The target was an archaeal thioredoxin with the sequence: MNQQHGNKGEAKGEPIHLDVQAFKEVVKNSEQPVFIDFWAPWCAPCRMTAPIVEDLAEDFKGKVVVGKLNLEEDNNRSIAQKYQVSAIPTFLVFKNGKPVERIIGARNKEAFKETIQKHL

The starting design was a 73-residue helical minibinder: QSEQEEIAKAIFIMVDSAEGYVKELLRAGDLEKARKFVKRFVGLALSRAKYLSPSEREEMLRKLEEIKRLVEQ

Backbone model:
Amino acid sequence: MNQQHGNKGEAKGEPIHLDVQAFKEVVKNSEQPVFIDFWAPWCAPCRMTAPIVEDLAEDFKGKVVVGKLNLEEDNNRSIAQKYQVSAIPTFLVFKNGKPVERIIGARNKEAFKETIQKHL
Amino acid sequence: QSEQEEIAKAIFIMVDSAEGYVKELLRAGDLEKARKFVKRFVGLALSRAKYLSPSEREEMLRKLEEIKRLVEQ
């Protein structure tokens, strides 16, 4: 039933659905880069990039933790505000608890891979 | 300069996506859900006005009024 507990920044090969607590734990505790997709169901370009984010999680299994923050969940908007997410989709890469990359808007898979690879 | 243009473009794509979503909800008969979404989305969009030029803000406000009119009754 509860599938999201116990994750501490493991790069599983699939995106992790994050609430506020899980976001804080993953970003704080991961020794690997953390790639976060800020999205919402009403956002058409967010839905179009979702398969790419799935591919990134698979491609970077064991190397990069991939997470998704759905802004329609009330508490997740506070994270978007904290990191000044200006529009969606926006993608942040975290390393050692701090943001090191910001991508505003949809991109193709190769652009994401190139950005992530800088931090491996 | 180009980052500011990217942000503005992303904001207007976001507003257009929201309008499309509202129309989908209305077509499905979900008026109450559409009204709740519009109220929430207008607040979000207004909070992003600080990233826009005065002329861009004016256009965003006009689009938001069009969206609000979709659920007015």

The site of interest surrounded the target's W42 and C43, which lie in a loop leading into the helical residues A44 and P45. It also took in the loop residues L71 and E72, the helical R77, a loop running from V85 to I88, the strand residues R102 and I104, and the loop residues G105 and R107. This surface mixed nonpolar side chains with a few charged ones. Every structure and outcome described here was computed, and none was measured in an experiment. Each trial applied one or more swaps to the incumbent, the best design up to that point, and was judged against it.

The first trial combined M14Y in the binder's first helix with F41L in its second. The starting design could not be placed on the target with confidence, so neither old residue had an established contact. For this variant, the predicted strength of binding shrank. Its placement was also uncertain, which left no contacts to explain the loss from adding one aromatic ring and removing another.

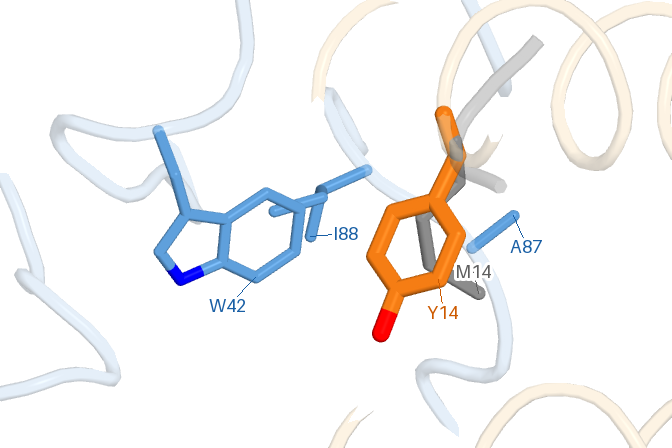
The M14Y swap is shown with target residues W42, A87 and I88, with the old side chain in gray, the new one in orange and the target's residues in blue. Here and below, any dashes link polar atoms that lie close in one sampled model; a bond that most other predictions lack is treated as absent in the text.

The second trial made R40Y and R48Y, replacing two arginines of the second helix that had no known partners. The variant had a lower predicted affinity than the incumbent. Exchanging two flexible, positive side chains for rings produced no reliable pose, and the share of each swap was unknown.

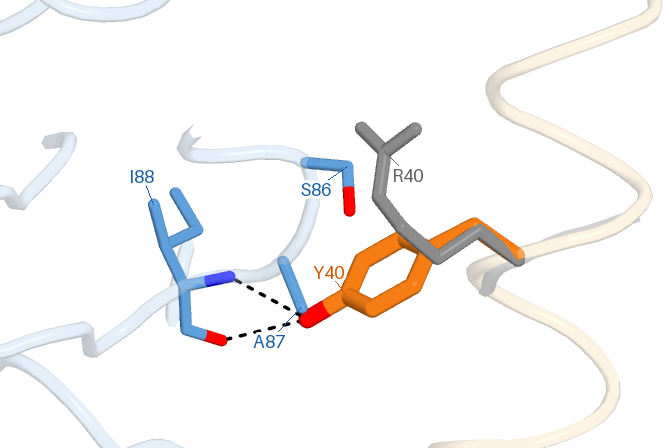
R40Y is shown with target residues S86, A87 and I88, with the old binder laid onto the new pose.

The third trial introduced I11R and M14K at two nonpolar positions of the first helix, again without defined contacts. Modelled binding deteriorated, and the binder remained unsettled on the target. The residues lay about one helical turn apart, so the two charges may have spoiled a shared hydrophobic face, although no contacts could confirm this.

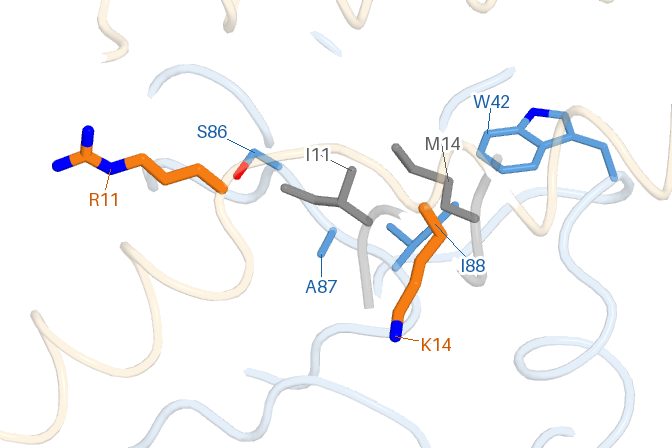
I11R and M14K are shown with target residues W42, S86, A87 and I88.

The fourth trial paired E3M, near the start of the first helix, with F37M in the second. Neither the glutamate nor the phenylalanine could be assigned a partner. Relative to the incumbent, the expected affinity was lowered. The two methionines brought no dependable binding mode, so the cause stayed open.

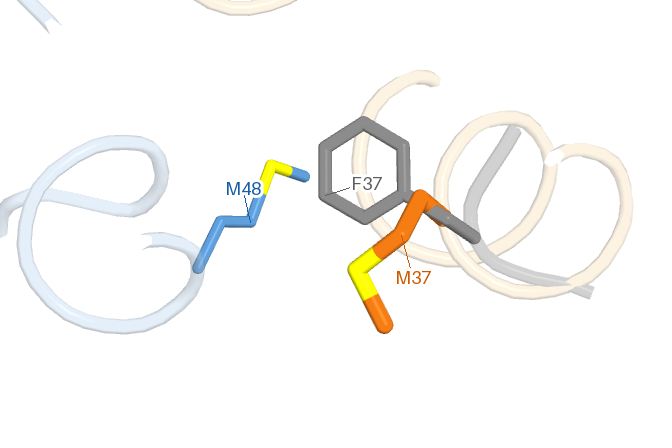
F37M is shown with the target's M48, with the old binder laid onto the new pose.

The fifth trial tested F41Y alone, adding a hydroxyl to a binder ring whose contacts were still undefined. The swap decreased the binder's predicted affinity for the target. The position may have preferred a wholly nonpolar ring, but without a trustworthy complex this was conjecture.

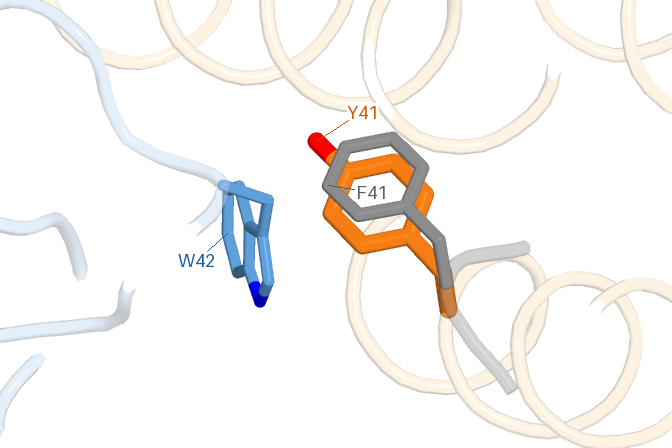
F41Y is shown with the target's W42.

The sixth trial took S17A in the first helix together with F41W in the second, neither at a position with a known contact. With these swaps, computed affinity fell, and the pose was again unresolved. Leucine, tyrosine and tryptophan at binder position 41 had now all appeared in variants ranked below the original, though only tyrosine had been tested alone.

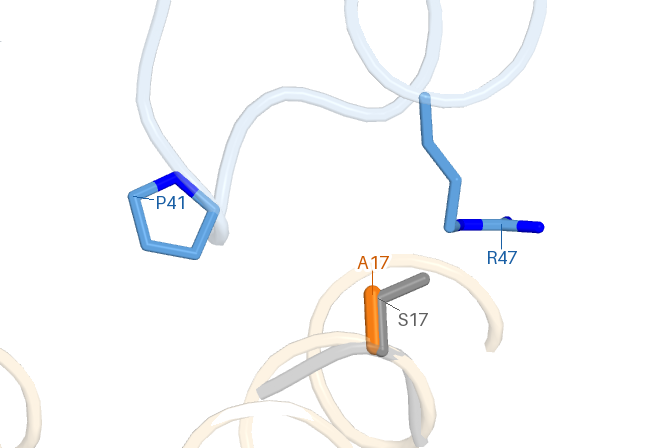
S17A is shown with target residues P41 and R47, with the old binder laid onto the new pose.

The seventh trial made the single swap L44F in the binder's second helix, where the leucine likewise lacked an established partner. For this variant, the predicted strength of binding grew greatly. A confident pose emerged, in which the binder's F44 lay against the target's L71 and R77. A broad, rigid ring can cover both a leucine and the aliphatic stem of an arginine, and it probably supplied an anchor that the smaller side chain could not. The L44F design became the incumbent.

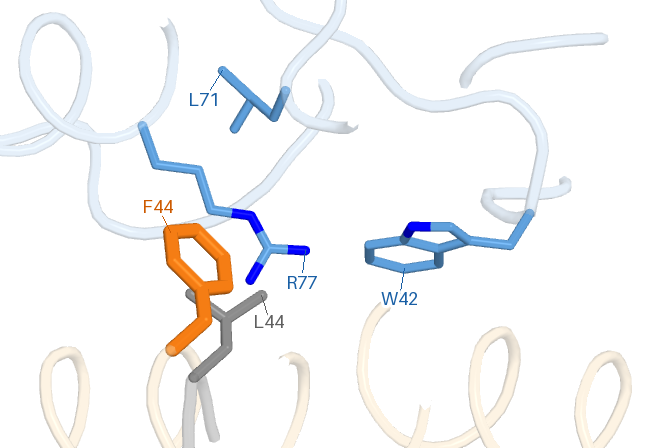
L44F is shown with target residues W42, L71 and R77.

The eighth trial made F37Y and Y51F in the second helix. The binder's F37 had rested on the target's W42, and its Y51 on the target's S86. The variant's expected affinity was lower than the incumbent's. Y37 still met W42, while F51 kept S86 and also reached the target's Q84. The contacts therefore did not explain the decline, which could have come from the hydroxyl added to one ring or the hydroxyl taken from the other.

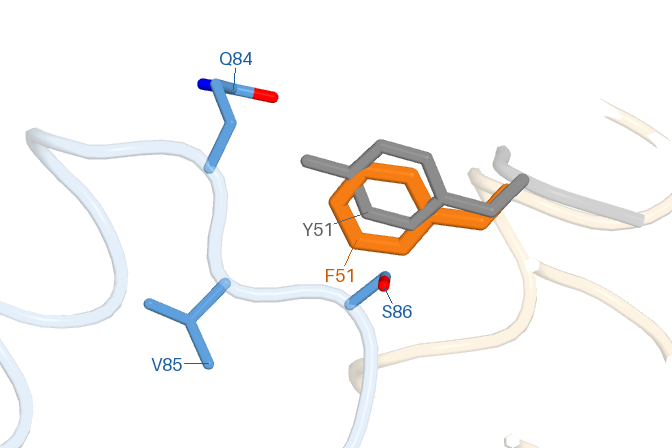
Y51F is shown with target residues Q84, V85 and S86.

The ninth trial combined E6Q in the first helix with R35K in the second. The binder's E6 had formed a salt bridge with the target's R107, whereas R35 had no persistent contact with the target. Predicted binding improved over the incumbent. Q6 only grazed the target's I104 and R107, and K35 remained uninvolved. The salt bridge thus appeared dispensable, perhaps because exposed ion pairs gain little over their interactions with water. The contacts did not account for the gain itself, and both swaps were carried forward.

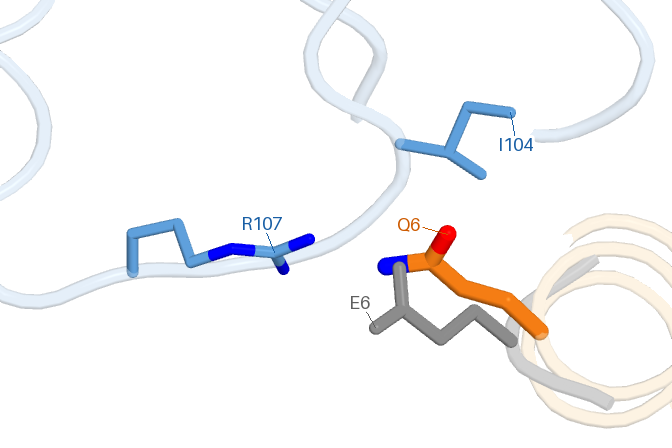
E6Q is shown with target residues I104 and R107.

The tenth trial brought together F37T and R48M in the second helix. The binder's F37 had packed against the target's W42, while its R48 had hydrogen-bonded to the backbone of the target's V85 and leaned on S86. Relative to the incumbent, modelled affinity was sharply lowered, and the complex lost its defined pose. Threonine offers little surface to a tryptophan, and methionine cannot donate a side-chain hydrogen bond. Either change might have mattered, since the trial did not separate them.

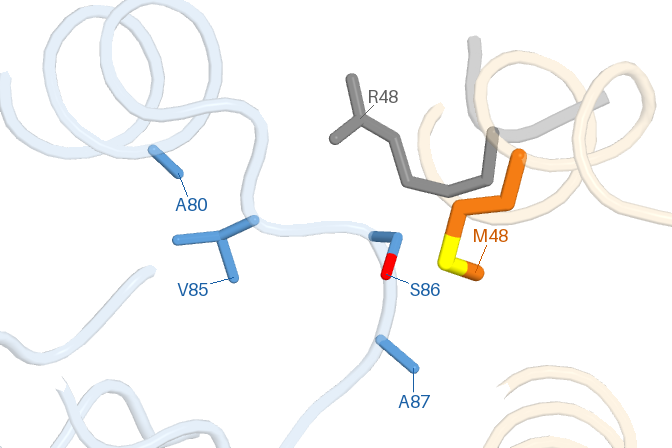
R48M is shown with target residues A80, V85, S86 and A87.

The eleventh trial joined F37Y with F44M. These binder phenylalanines had contacted the target at W42 and at L71 and R77, respectively. The swaps greatly decreased predicted affinity, and no reliable placement survived. Tyrosine at position 37 had been compatible with a pose in the eighth trial, so suspicion fell mainly on F44M, though it was not isolated. Methionine, like the original leucine, lacks the flat ring that seemed to hold the binder in place.

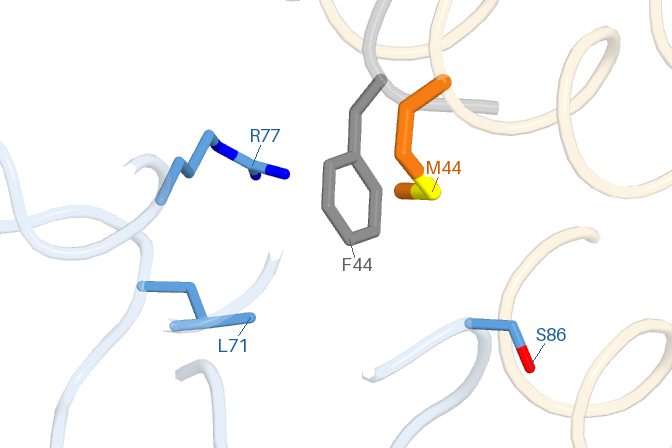
F44M is shown with target residues L71, R77 and S86.

The twelfth trial made R48F alone, replacing the binder arginine that bonded to the backbone of the target's V85 and packed on S86. Through this swap, computed affinity fell steeply, and the pose became uncertain. The hydrogen bond was necessarily forfeited, but a bulky, rigid, nonpolar ring may also simply have fitted badly against the serine and exposed backbone of this loop.

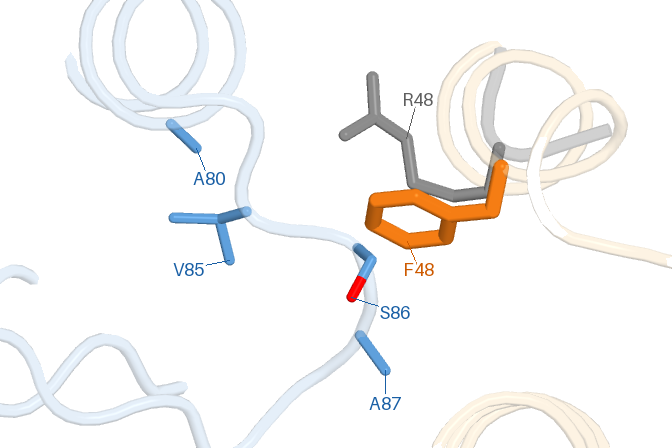
R48F is shown with target residues A80, V85, S86 and A87.

The thirteenth trial tested Q6F in the first helix, where the glutamine had made only slight contact with the target's I104 and R107. For this variant, the expected strength of binding shrank considerably. F6 engaged those residues no more closely than glutamine had. Elsewhere, the binder's A18 lost the target's W42, and its F44 lost the target's L71. The ring apparently disturbed the seating of both helices without gaining useful packing of its own.

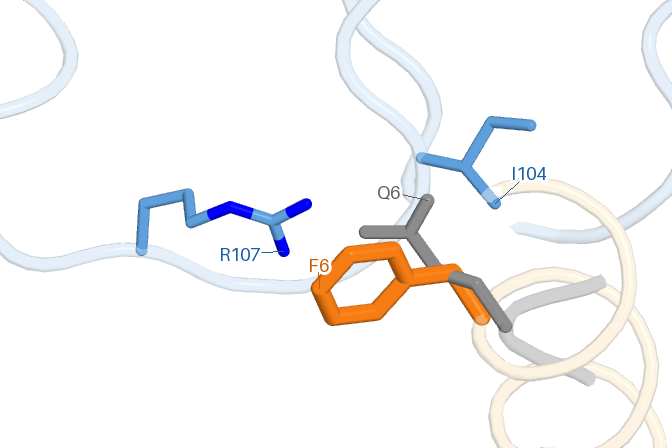
Q6F is shown with target residues I104 and R107.

The fourteenth trial made I11A, shortening a first-helix side chain that had just brushed the target's S86 and A87. The variant had a far lower predicted affinity than the incumbent and could no longer be placed confidently. Such light contacts hardly explained so large an effect. The isoleucine may have filled space at the edge of the interface or helped hold the binder's helices in register.

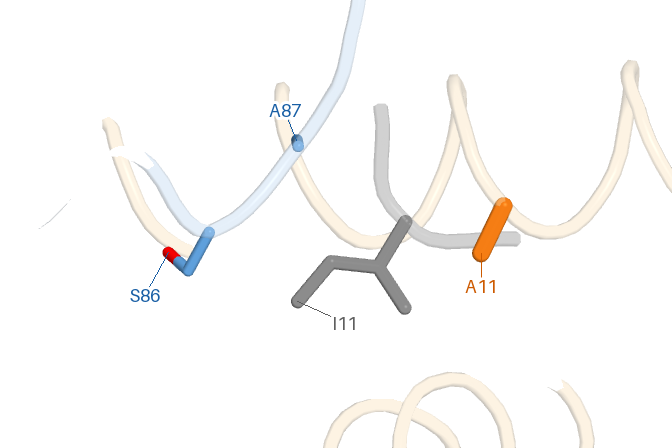
I11A is shown with target residues S86 and A87.

The fifteenth trial combined R48S and K50H in the second helix. The binder's R48 still held its hydrogen bond to the backbone of the target's V85 and its contact with S86, while K50 had no lasting partner on the target. Modelled binding improved greatly over the incumbent. S48 packed against S86 without that hydrogen bond, and H50 touched S86 lightly.

The wider rearrangement centred on the binder's F44, which left the target's R77 and gained V85, S86 and A87. The binder also gave up a contact between its I7 and the target's S86, and a backbone hydrogen bond between its R40 and the target's R77. A small polar residue at position 48 plausibly let the helix settle closer to the loop. That reading would also fit the poor showing of methionine and phenylalanine there, and would make the lost hydrogen bond an insufficient explanation for it. The contribution of K50H could not be separated, and both swaps passed into the new incumbent.

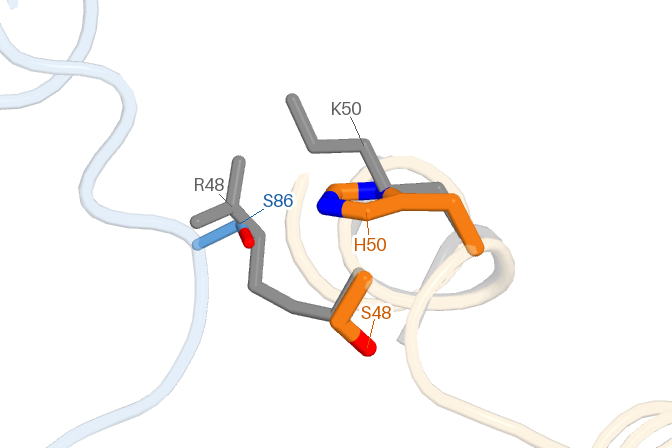
R48S and K50H are shown with the target's S86, with the old binder laid onto the new pose.

The sixteenth trial examined I7Y in the first helix, where the isoleucine had packed against the target's I104. Relative to the incumbent, predicted affinity was lowered. Y7 kept that partner, and the binder's A10 also came to rest on I104, so lost contacts were not the explanation. A compact aliphatic side chain may have matched the strand's isoleucine better than a long ring with a polar tip.

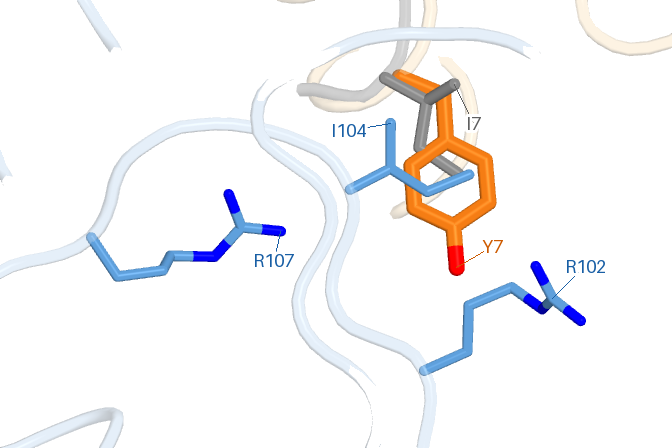
I7Y is shown with target residues R102, I104 and R107.

The seventeenth trial made I11N and I13V in the first helix. The binder's I11 had lightly touched the target's A87, and its I13 had packed on the target's P45. The swaps decreased the computed affinity. N11 hydrogen-bonded to the backbone of the target's S86 and packed on A87, while V13 retained P45, but the binder shifted as a whole. Its E3 and Q6 gained the target's I104, and its M14 moved from the target's A87 to C43. Both A18 and F41 of the binder lost the target's W42. The new hydrogen bond probably did not repay the loss of packing around the tryptophan, although the shift could not be assigned to either swap.

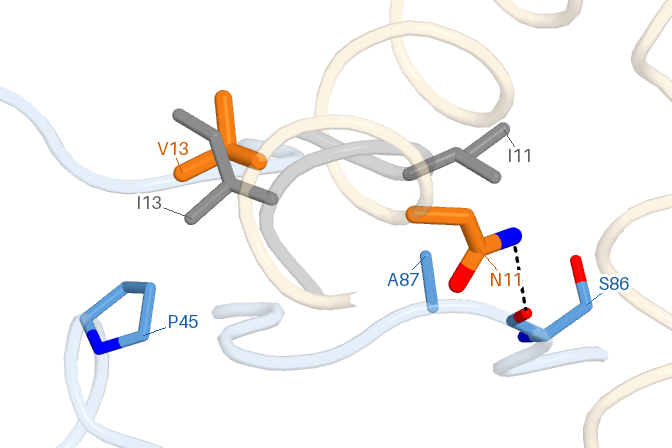
I11N and I13V are shown with target residues P45, S86 and A87.

The eighteenth trial enlarged two first-helix residues through I7F and A10V. The binder's I7 had lain on the target's I104, and its A10 had made glancing contact with the target's I104 and G105. With these swaps, expected affinity fell a long way. F7 kept I104 and V10 packed more fully against I104 and G105, yet the binder's F44 lost the target's I88. Added bulk under the first helix may have levered the anchoring ring away from its seat. This was consistent with I7Y, though the roles of the two swaps remained entangled.

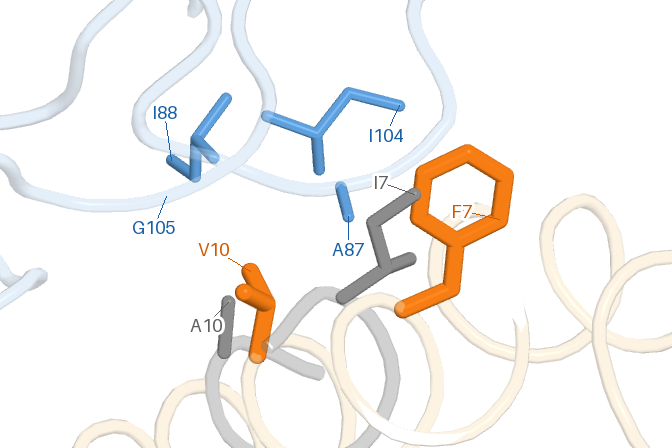
I7F and A10V are shown with target residues A87, I88, I104 and G105.

The best design overall was that of the fifteenth trial, which carried E6Q, R35K, L44F, R48S and K50H. It had a confidently modelled interface and was predicted to bind far better than the starting design.

Its sequence was: QSEQEQIAKAIFIMVDSAEGYVKELLRAGDLEKAKKFVKRFVGFALSSAHYLSPSEREEMLRKLEEIKRLVEQ

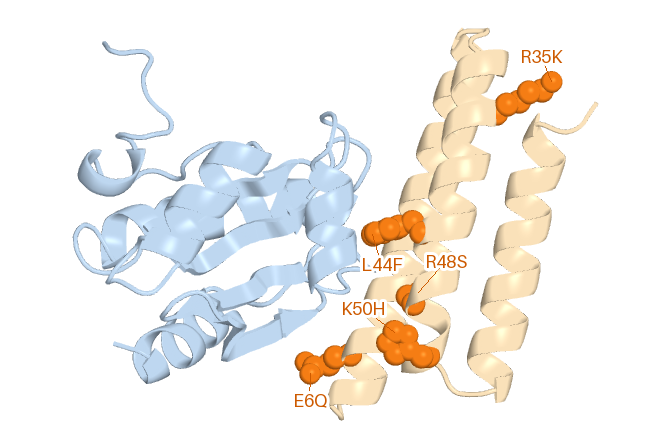
The final complex is shown whole, with the target in pale blue, the binder in pale orange and the side chains that differ from the start as orange spheres.

Taken together, the predictions favored a binder built around two nonpolar regions of this thioredoxin. One was the surface formed by the target's L71 and its V85 to I88 loop, which called for an aromatic ring at binder position 44. Phenylalanine there gave the only gain traced to a single swap. The other was the target's W42, enclosed by the binder's M14, A18, Y21, F37 and F41, with M14 also reaching the target's A87 and I88. No variant that altered positions 14, 37 or 41 was predicted to improve binding.

Around these regions, the modelled interface used the binder's I7 and Y51 against the target's I104, and I13 against the target's P45. The binder's S17 packed on the target's C43 and hydrogen-bonded to the backbone of its A44. The binder's R40 formed a salt bridge with the target's E72 and lay against R77, despite the like charge. A small polar residue at position 48, facing the target's S86, was favored in company with H50, as was glutamine at position 6 in company with K35.

The predictions weighed against rings at binder positions 6, 7 and 48, against trimming I11, and against added bulk at positions 7 and 10 together. They also gave little reason to keep a peripheral salt bridge or pursue a new hydrogen bond for its own sake. They favored side chains sized to keep the binder's F44 seated on the target's loop and the target's W42 well covered.